The target is a SURP motif domain-containing protein from Bilateria.

Target sequence: MPSIDVIQTPIEDGKLTTEEVPTTKPSIGIIYPPPEVRNIVDKTASFVARNGPEFENRIRQNEVNNPKFNFLQPTDAYHGYYQHKVEEFKQGRGTL

Starting nanobody, numbered sequentially along the chain: QVQLVESGGGLVQAGGSLRLSCAASGRTDSIGRMGWFRQAPGKEREIVGAINLLSDDTYYADSVRGRVTISRDYAQNTVYLQMNSLKPEDTAVYYCAAGFYSSLGGSGNIFTYQYWGQGTQVTVSS

Structure prediction before any mutation:
Amino acid sequence: MPSIDVIQTPIEDGKLTTEEVPTTKPSIGIIYPPPEVRNIVDKTASFVARNGPEFENRIRQNEVNNPKFNFLQPTDAYHGYYQHKVEEFKQGRGTL
Amino acid sequence: QVQLVESGGGLVQAGGSLRLSCAASGRTDSIGRMGWFRQAPGKEREIVGAINLLSDDTYYADSVRGRVTISRDYAQNTVYLQMNSLKPEDTAVYYCAAGFYSSLGGSGNIFTYQYWGQGTQVTVSS
Repeated sequence: MPSIDVIQTPIEDGKLTTEEVPTTKPSIGIIYPPPEVRNIVDKTASFVARNGPEFENRIRQNEVNNPKFNFLQPTDAYHGYYQHKVEEFKQGRGTL
Repeated sequence: QVQLVESGGGLVQAGGSLRLSCAASGRTDSIGRMGWFRQAPGKEREIVGAINLLSDDTYYADSVRGRVTISRDYAQNTVYLQMNSLKPEDTAVYYCAAGFYSSLGGSGNIFTYQYWGQGTQVTVSS
């Protein structure tokens, strides 16, 4: 009994079907921060989406020693969630 | 383009309290920090305190530390300055200011604020 069959190649496949999820997440998905952290992340993401990456760099540099902004560092567990929210706000789909 | 309007100033006895309000309107989604400044006659404008609008962290000048509190109301785009234990030397015009960058470091530098209110007078009588 075949399990989930990948033979679905033709349609979607013959198309860049299985082009790798060009999604933001490299693997397991987004780690959701707790509400108080999420509030700061969402506000920052909205601000960056509206004002541009030079503002993101300024915040990252000026808050480098502030744990509340650790999510701006690529190594932080919530960085992926932050990047996802920035993209959502850029596309007009974000909510605060 | 952001407009800032202060209110709540007035005459108060030494030891008293006042709450100042700063209502922001216009394109407020581009401001990341708000500050309160004051200027007494014959003196330079000086910071009272500032709030990072992304984190809600606050900074207070030493001359007022422990006697003032900055808070905000997101729904009304309003920032407050609660002043307690007022002294005659607190007599000044108080200004609300807004800047694009959120950092509290250097928040006393008036040139980092792009928008200013017209000020509200606070007079503390002995």

All structures and effects below come from a computer model and, however plausible, have not been measured.

The first mutant, p.Leu54Val in the nanobody's CDR2, badly underperforms the starting design in silico. Leu54 rests against the target's Lys43, Thr44, Phe47 and Phe69, a largely hydrophobic patch. With valine, the model cannot place the nanobody reliably. Valine is shorter and branches next to the backbone, so it probably fits this patch less well.

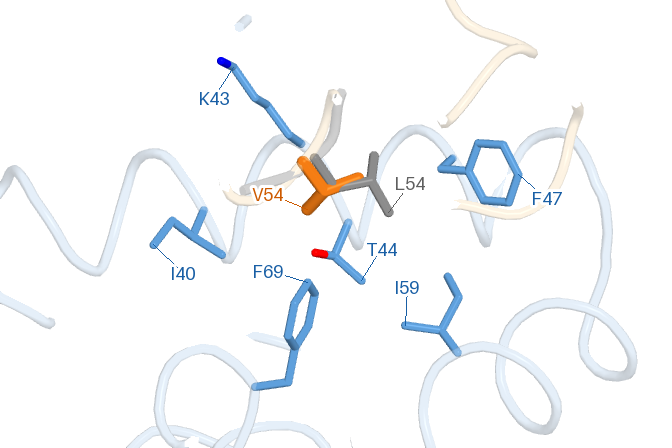
p.Leu54Val near the target's Lys43, Thr44, Phe47 and Phe69, with the old side chain gray, the new one orange and target residues blue. Only one of the repeated predictions is pictured each time, with dashes for its possible hydrogen bonds; only those that persist from model to model count as bonds in the text.

With p.Ser55Asn, one position along CDR2, computed binding goes down sharply. Ser55 lies against Phe69 in a target loop, whereas the asparagine mutant has no dependable binding pose. The larger amide may be hard to accommodate beside that ring.

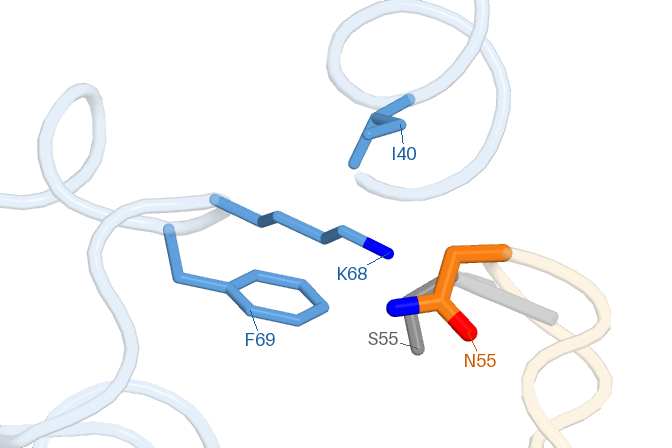
p.Ser55Asn beside the target's Ile40, Lys68 and Phe69.

p.Ser55Glu makes the modelled interaction much weaker. The serine's contact with Phe69 gives way to an uncertain pose. A glutamate could in principle pair with the target's nearby Lys68, but its extra length seems to be a poor fit here.

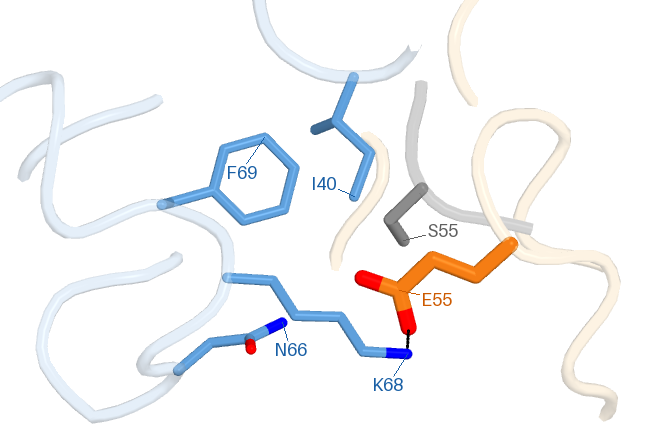
p.Ser55Glu with target residues Ile40, Asn66, Lys68 and Phe69.

The mutant p.Leu54Ile underperforms by a wide margin in silico. No convincing complex forms to replace the one in which leucine meets the target's Phe47 and Phe69. Because isoleucine has the same volume as leucine and differs in where it branches, shape appears to matter as well as hydrophobicity.

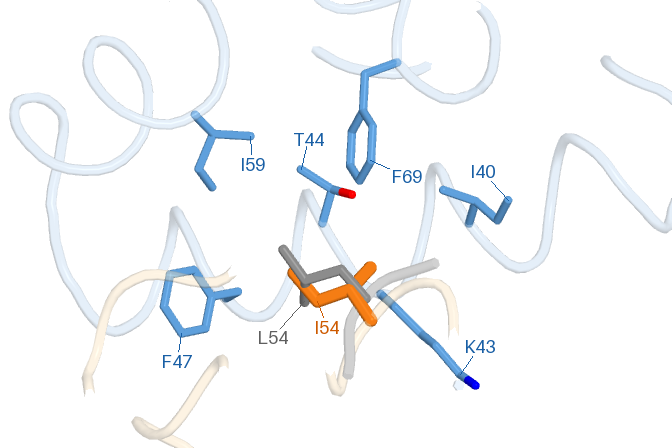
p.Leu54Ile among the target's Lys43, Thr44, Phe47 and Phe69.

Computed binding drops steeply with p.Leu54Phe. An aromatic ring might seem a natural partner for the target phenylalanines that leucine touches, yet the model finds no trustworthy arrangement. The ring is presumably too broad and rigid, and the starting design remains the running best.

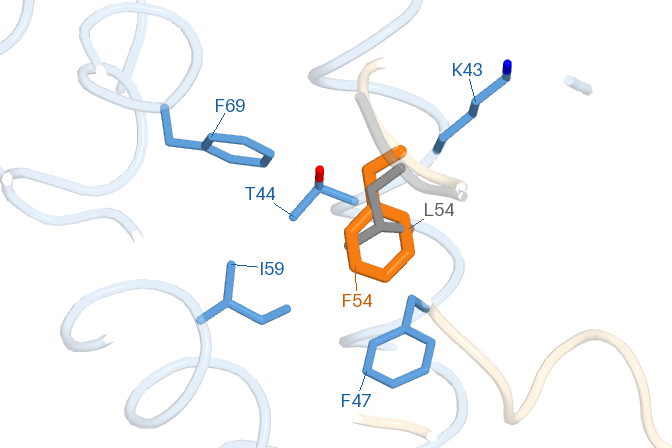
p.Leu54Phe facing target residues Phe47, Ile59 and Phe69.

In CDR3, p.Ser102Gly makes the modelled interaction stronger. Ser102 only grazes the target's Ile59 and Glu63, and glycine has no lasting contact at all. The change shows up in the neighboring Tyr101, which gains packing against the target's Phe47, Ile59 and Asn62 while giving up contact with Phe55 and a hydrogen bond to Arg58. Removing a side chain may give the loop the room or flexibility to seat that tyrosine differently. Gly102 is carried forward in the new running best.

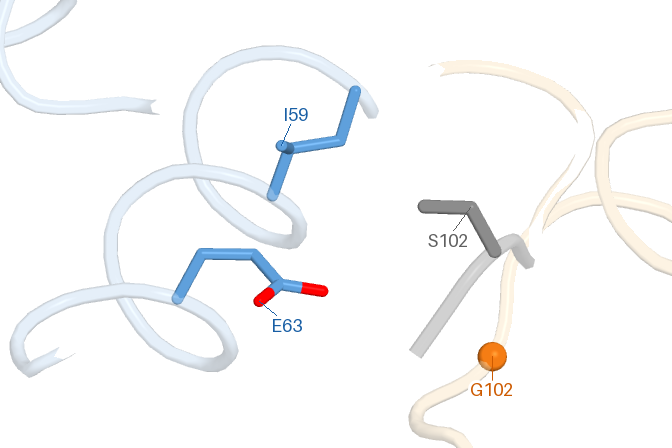
p.Ser102Gly near the target's Ile59 and Glu63.

p.Tyr101Ala falls far below this running best in silico. The CDR3 tyrosine spans the target's Phe47, Arg58, Ile59, Asn62 and Glu63, and hydrogen-bonds to Glu63. Alanine merely brushes Asn62, so the likely cost is the loss of both a broad packing surface and a polar tip.

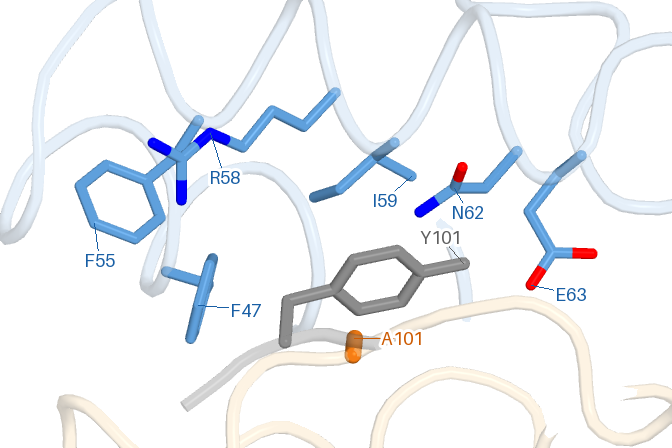
p.Tyr101Ala with target residues Phe47, Arg58, Ile59, Asn62 and Glu63.

Back in CDR2, p.Ser55Leu sends computed binding far down. Leucine is chemically a better match than serine for the target's Phe69, but the mutant yields no reliable pose. Having now seen amide, acidic and hydrophobic replacements here, we can suspect size more than polarity.

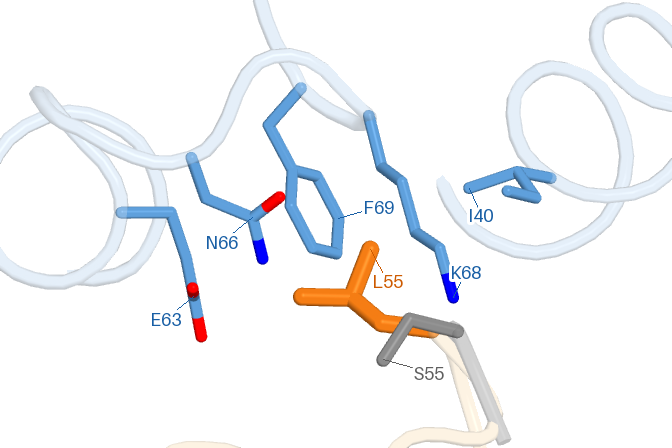
p.Ser55Leu laid onto the earlier design's pose, near the target's Ile40, Lys68 and Phe69.

The modelled interaction becomes much weaker with p.Tyr101Phe. This substitution removes only a hydroxyl, yet the hydrogen bond to the target's Glu63 disappears, and of the tyrosine's broad packing only the contact with Arg58 survives. The polar tip may help hold the ring in place along the target's helical surface.

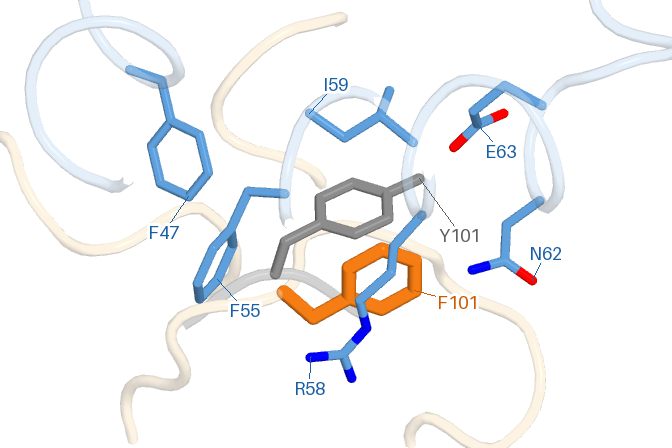
p.Tyr101Phe among the target's Phe47, Arg58, Ile59, Asn62 and Glu63.

p.Asp29Tyr, in CDR1, outperforms the running best in silico. Asp29 packs against the target's Arg50 and forms a salt bridge with it. Tyr29 gives up the charge pair, keeps the packing and adds a backbone hydrogen bond with the target's Asn51. Exposed salt bridges often contribute little because water competes for both charges, whereas an aromatic face can lie favorably along an arginine, which may explain the gain. Tyr29 joins Gly102 in the running best.

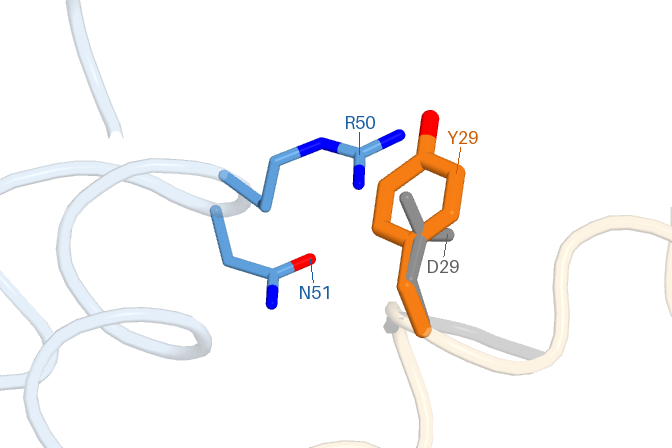
p.Asp29Tyr beside the target's Arg50 and Asn51.

With p.Asp57His in CDR2, computed binding goes down heavily. Asp57 hydrogen-bonds to the target's Asn66, and both packs against and forms a salt bridge with Lys68. Histidine keeps no steady hold on the target, and the nanobody shifts position. Unlike the aspartate in CDR1, this one seems to anchor its loop in a way that a mostly neutral ring cannot.

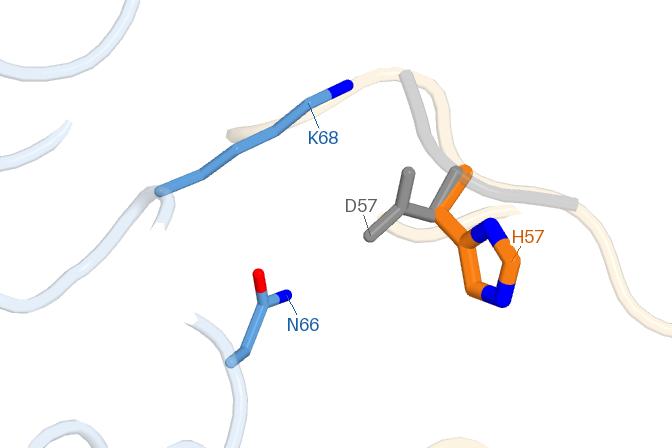
p.Asp57His near target residues Asn66 and Lys68.

p.Tyr29Ile leaves the modelled interaction far weaker. Isoleucine still touches the target's Arg50, but the backbone hydrogen bond with Asn51 is gone. Hydrophobic contact alone is apparently not enough, as isoleucine offers arginine neither an aromatic face nor an opposite charge.

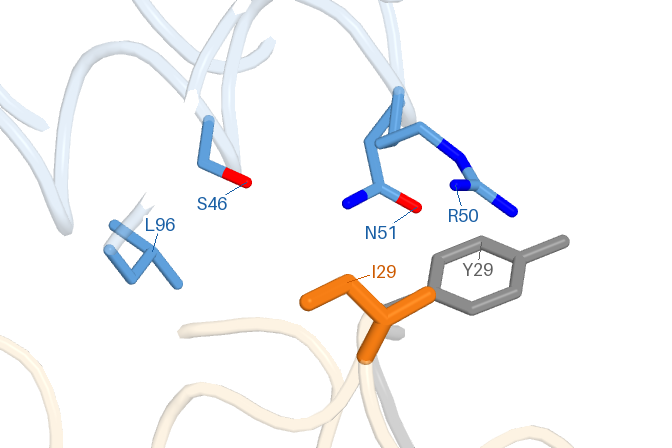
p.Tyr29Ile with the target's Ser46, Arg50, Asn51 and Leu96.

The mutant p.Ser55Phe greatly underperforms the running best in silico. Where serine sits against the target's Phe69, a ring might be expected to stack, but no credible pose emerges. This again suggests little spare room at this spot in CDR2.

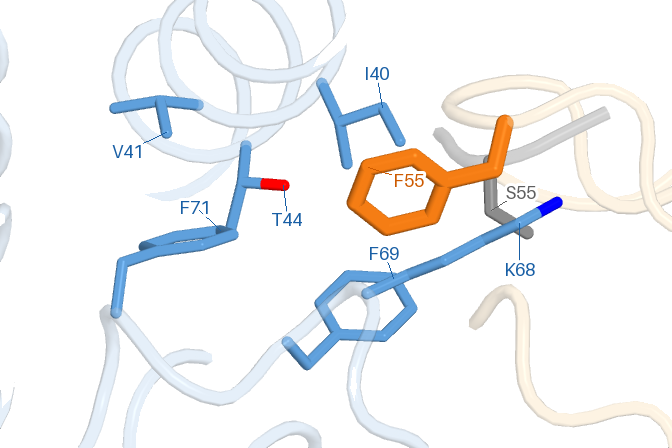
p.Ser55Phe laid onto the earlier design's pose, near the target's Ile40, Thr44, Lys68 and Phe69.

Computed binding goes down with p.Tyr101Glu. In the running best, Tyr101 covers the target's Phe47, Phe55, Arg58, Ile59, Asn62 and Glu63, with a hydrogen bond to Glu63. Glutamate touches only Asn62, to which it hydrogen-bonds. That polar link may be why the loss is milder than with alanine or phenylalanine, although those were compared with an earlier design. None of these replacements reproduces tyrosine's combination of ring and hydroxyl.

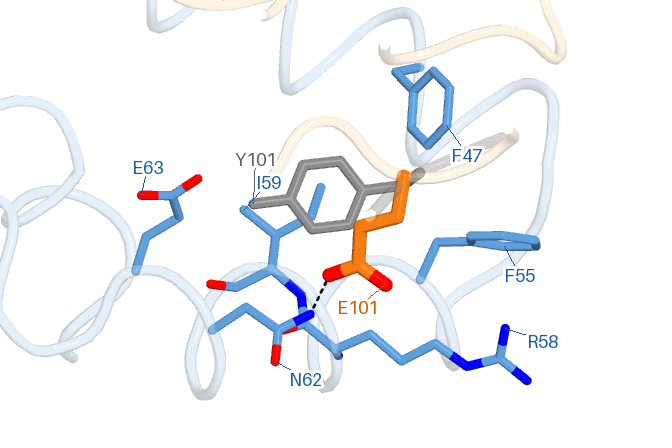
p.Tyr101Glu among the target's Phe47, Phe55, Arg58, Ile59, Asn62 and Glu63.

In CDR1, p.Ile31Asp makes the modelled interaction much weaker. Both side chains only skim the target's Phe47, so direct contact does not explain the result. However, the nanobody's Tyr29 loses its hold on Arg50 and Asn51, and a new backbone hydrogen bond between Ser55 and the target's Lys68 does not compensate. Ile31 may support the shape of CDR1 in a way that a charged residue cannot.

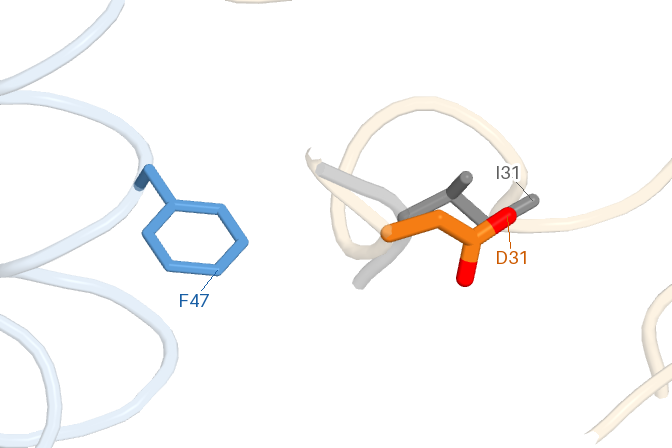
p.Ile31Asp next to the target's Phe47.

p.Ser55Val underperforms severely in silico. Valine actually touches more of the target than serine does, adding Ile40 and Lys68 to Phe69. Its neighbors pay the price: the nanobody's Leu54 loses packing against Lys43 and Thr44, and Asp57 loses packing against Lys68. Even a modestly larger side chain seems to act as a wedge, a reminder to judge a substitution by the whole loop.

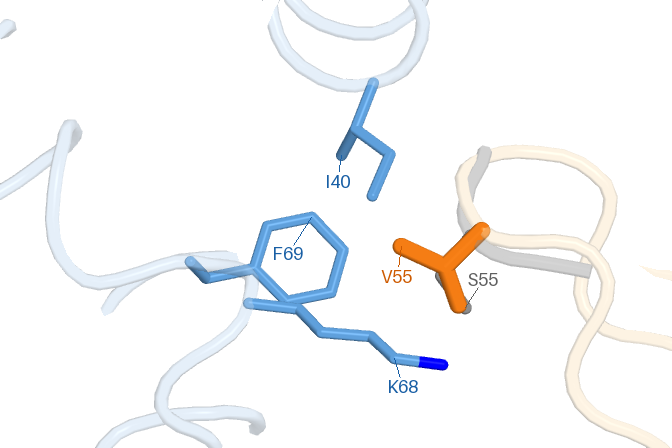
p.Ser55Val with target residues Ile40, Lys68 and Phe69.

With p.Ser103Tyr in CDR3, computed binding goes up. Serine contacts only the target's Asn62, while tyrosine extends over Glu63 as well, and its long, partly polar side chain plausibly suits these exposed helical residues. Elsewhere, the framework residue Tyr74 trades its hydrogen bond to the target's Lys43 for packing against Leu96, and Tyr101 lets go of Phe47 and Ile59. The gain may therefore reflect a wider adjustment as well as the added contact. The running best now carries Tyr29, Gly102 and Tyr103.

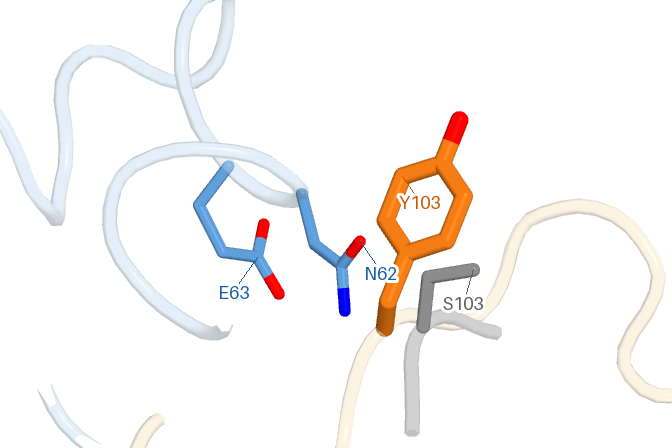
p.Ser103Tyr beside the target's Asn62 and Glu63.

The modelled interaction gets far weaker with p.Tyr103Ile. Isoleucine hardly reaches the target's Asn62 and misses Glu63. Tyr74 swaps Leu96 for its earlier hydrogen bond to Lys43, Tyr101 exchanges the target's Phe55 for Phe47, and Asp57 regains its hydrogen bond to Asn66. These recovered contacts do not offset the loss, suggesting that a short, branched hydrocarbon is ill suited to this polar surface.

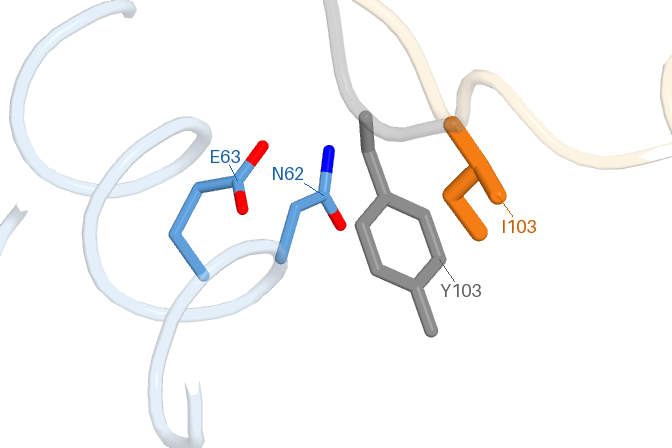
p.Tyr103Ile near target residues Asn62 and Glu63.

p.Gly102Ile strongly underperforms the running best in silico. Glycine makes only glancing contact with the target's Glu63, whereas isoleucine packs against Phe47 and Ile59. The pose shifts, however, and the nanobody loses the hydrogen bond from Asn52 to Glu63, the packing of Tyr101 on the target's Phe55, and that of Tyr103 on Glu63. As with serine, a side chain here appears to hinder its neighbors.

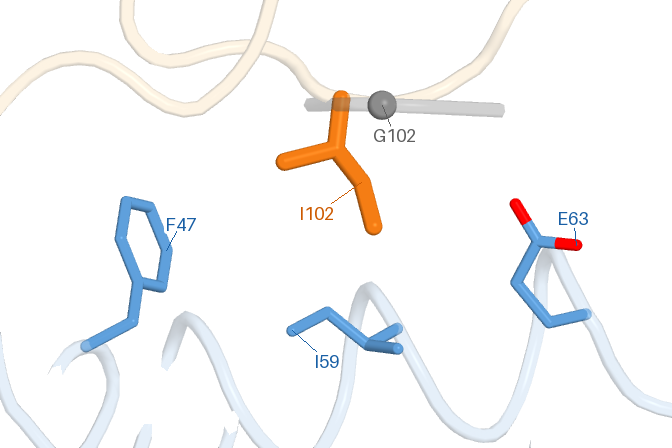
p.Gly102Ile with the target's Phe47, Ile59 and Glu63.

The best design overall is p.Asp29Tyr/p.Ser102Gly/p.Ser103Tyr, which far outperforms the start in silico and has a confidently predicted interface.

Final sequence: QVQLVESGGGLVQAGGSLRLSCAASGRTYSIGRMGWFRQAPGKEREIVGAINLLSDDTYYADSVRGRVTISRDYAQNTVYLQMNSLKPEDTAVYYCAAGFYGYLGGSGNIFTYQYWGQGTQVTVSS

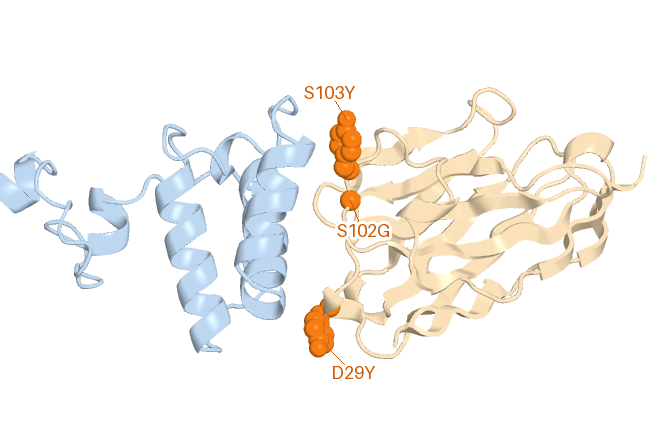
The whole final complex, with the target pale blue, the nanobody pale orange and the side chains that differ from the start as orange spheres.

Against this target, the predictions favor keeping CDR2 as it starts. Leucine at nanobody position 54 fits the target's Lys43, Thr44, Phe47 and Phe69 better than valine, isoleucine or phenylalanine. Position 55 favors a small serine against Phe69, and position 57 an aspartate paired with Lys68. Several untested nanobody residues also carry the final interface: Asn52 hydrogen-bonds to Glu63, Asp56 forms a salt bridge with Lys43, Tyr74 packs against Lys43 and Leu96, and Phe100 meets the target's Phe55. The framework's Arg72 remains close to the like-charged Lys43.

In CDR1 and CDR3, the model prefers tyrosines on the target's exposed helical side chains: position 29 against Arg50 and Asn51, position 101 against Phe55 and Arg58, and position 103 against Asn62 and Glu63. Glycine at 102 and isoleucine at 31 appear to serve these tyrosines indirectly. The predictions argue against replacing the tyrosines with aliphatic residues, removing the hydroxyl at 101, putting an acid at 31 or 101, and adding bulk at 55 or 102, where new contacts can come at the expense of neighboring ones.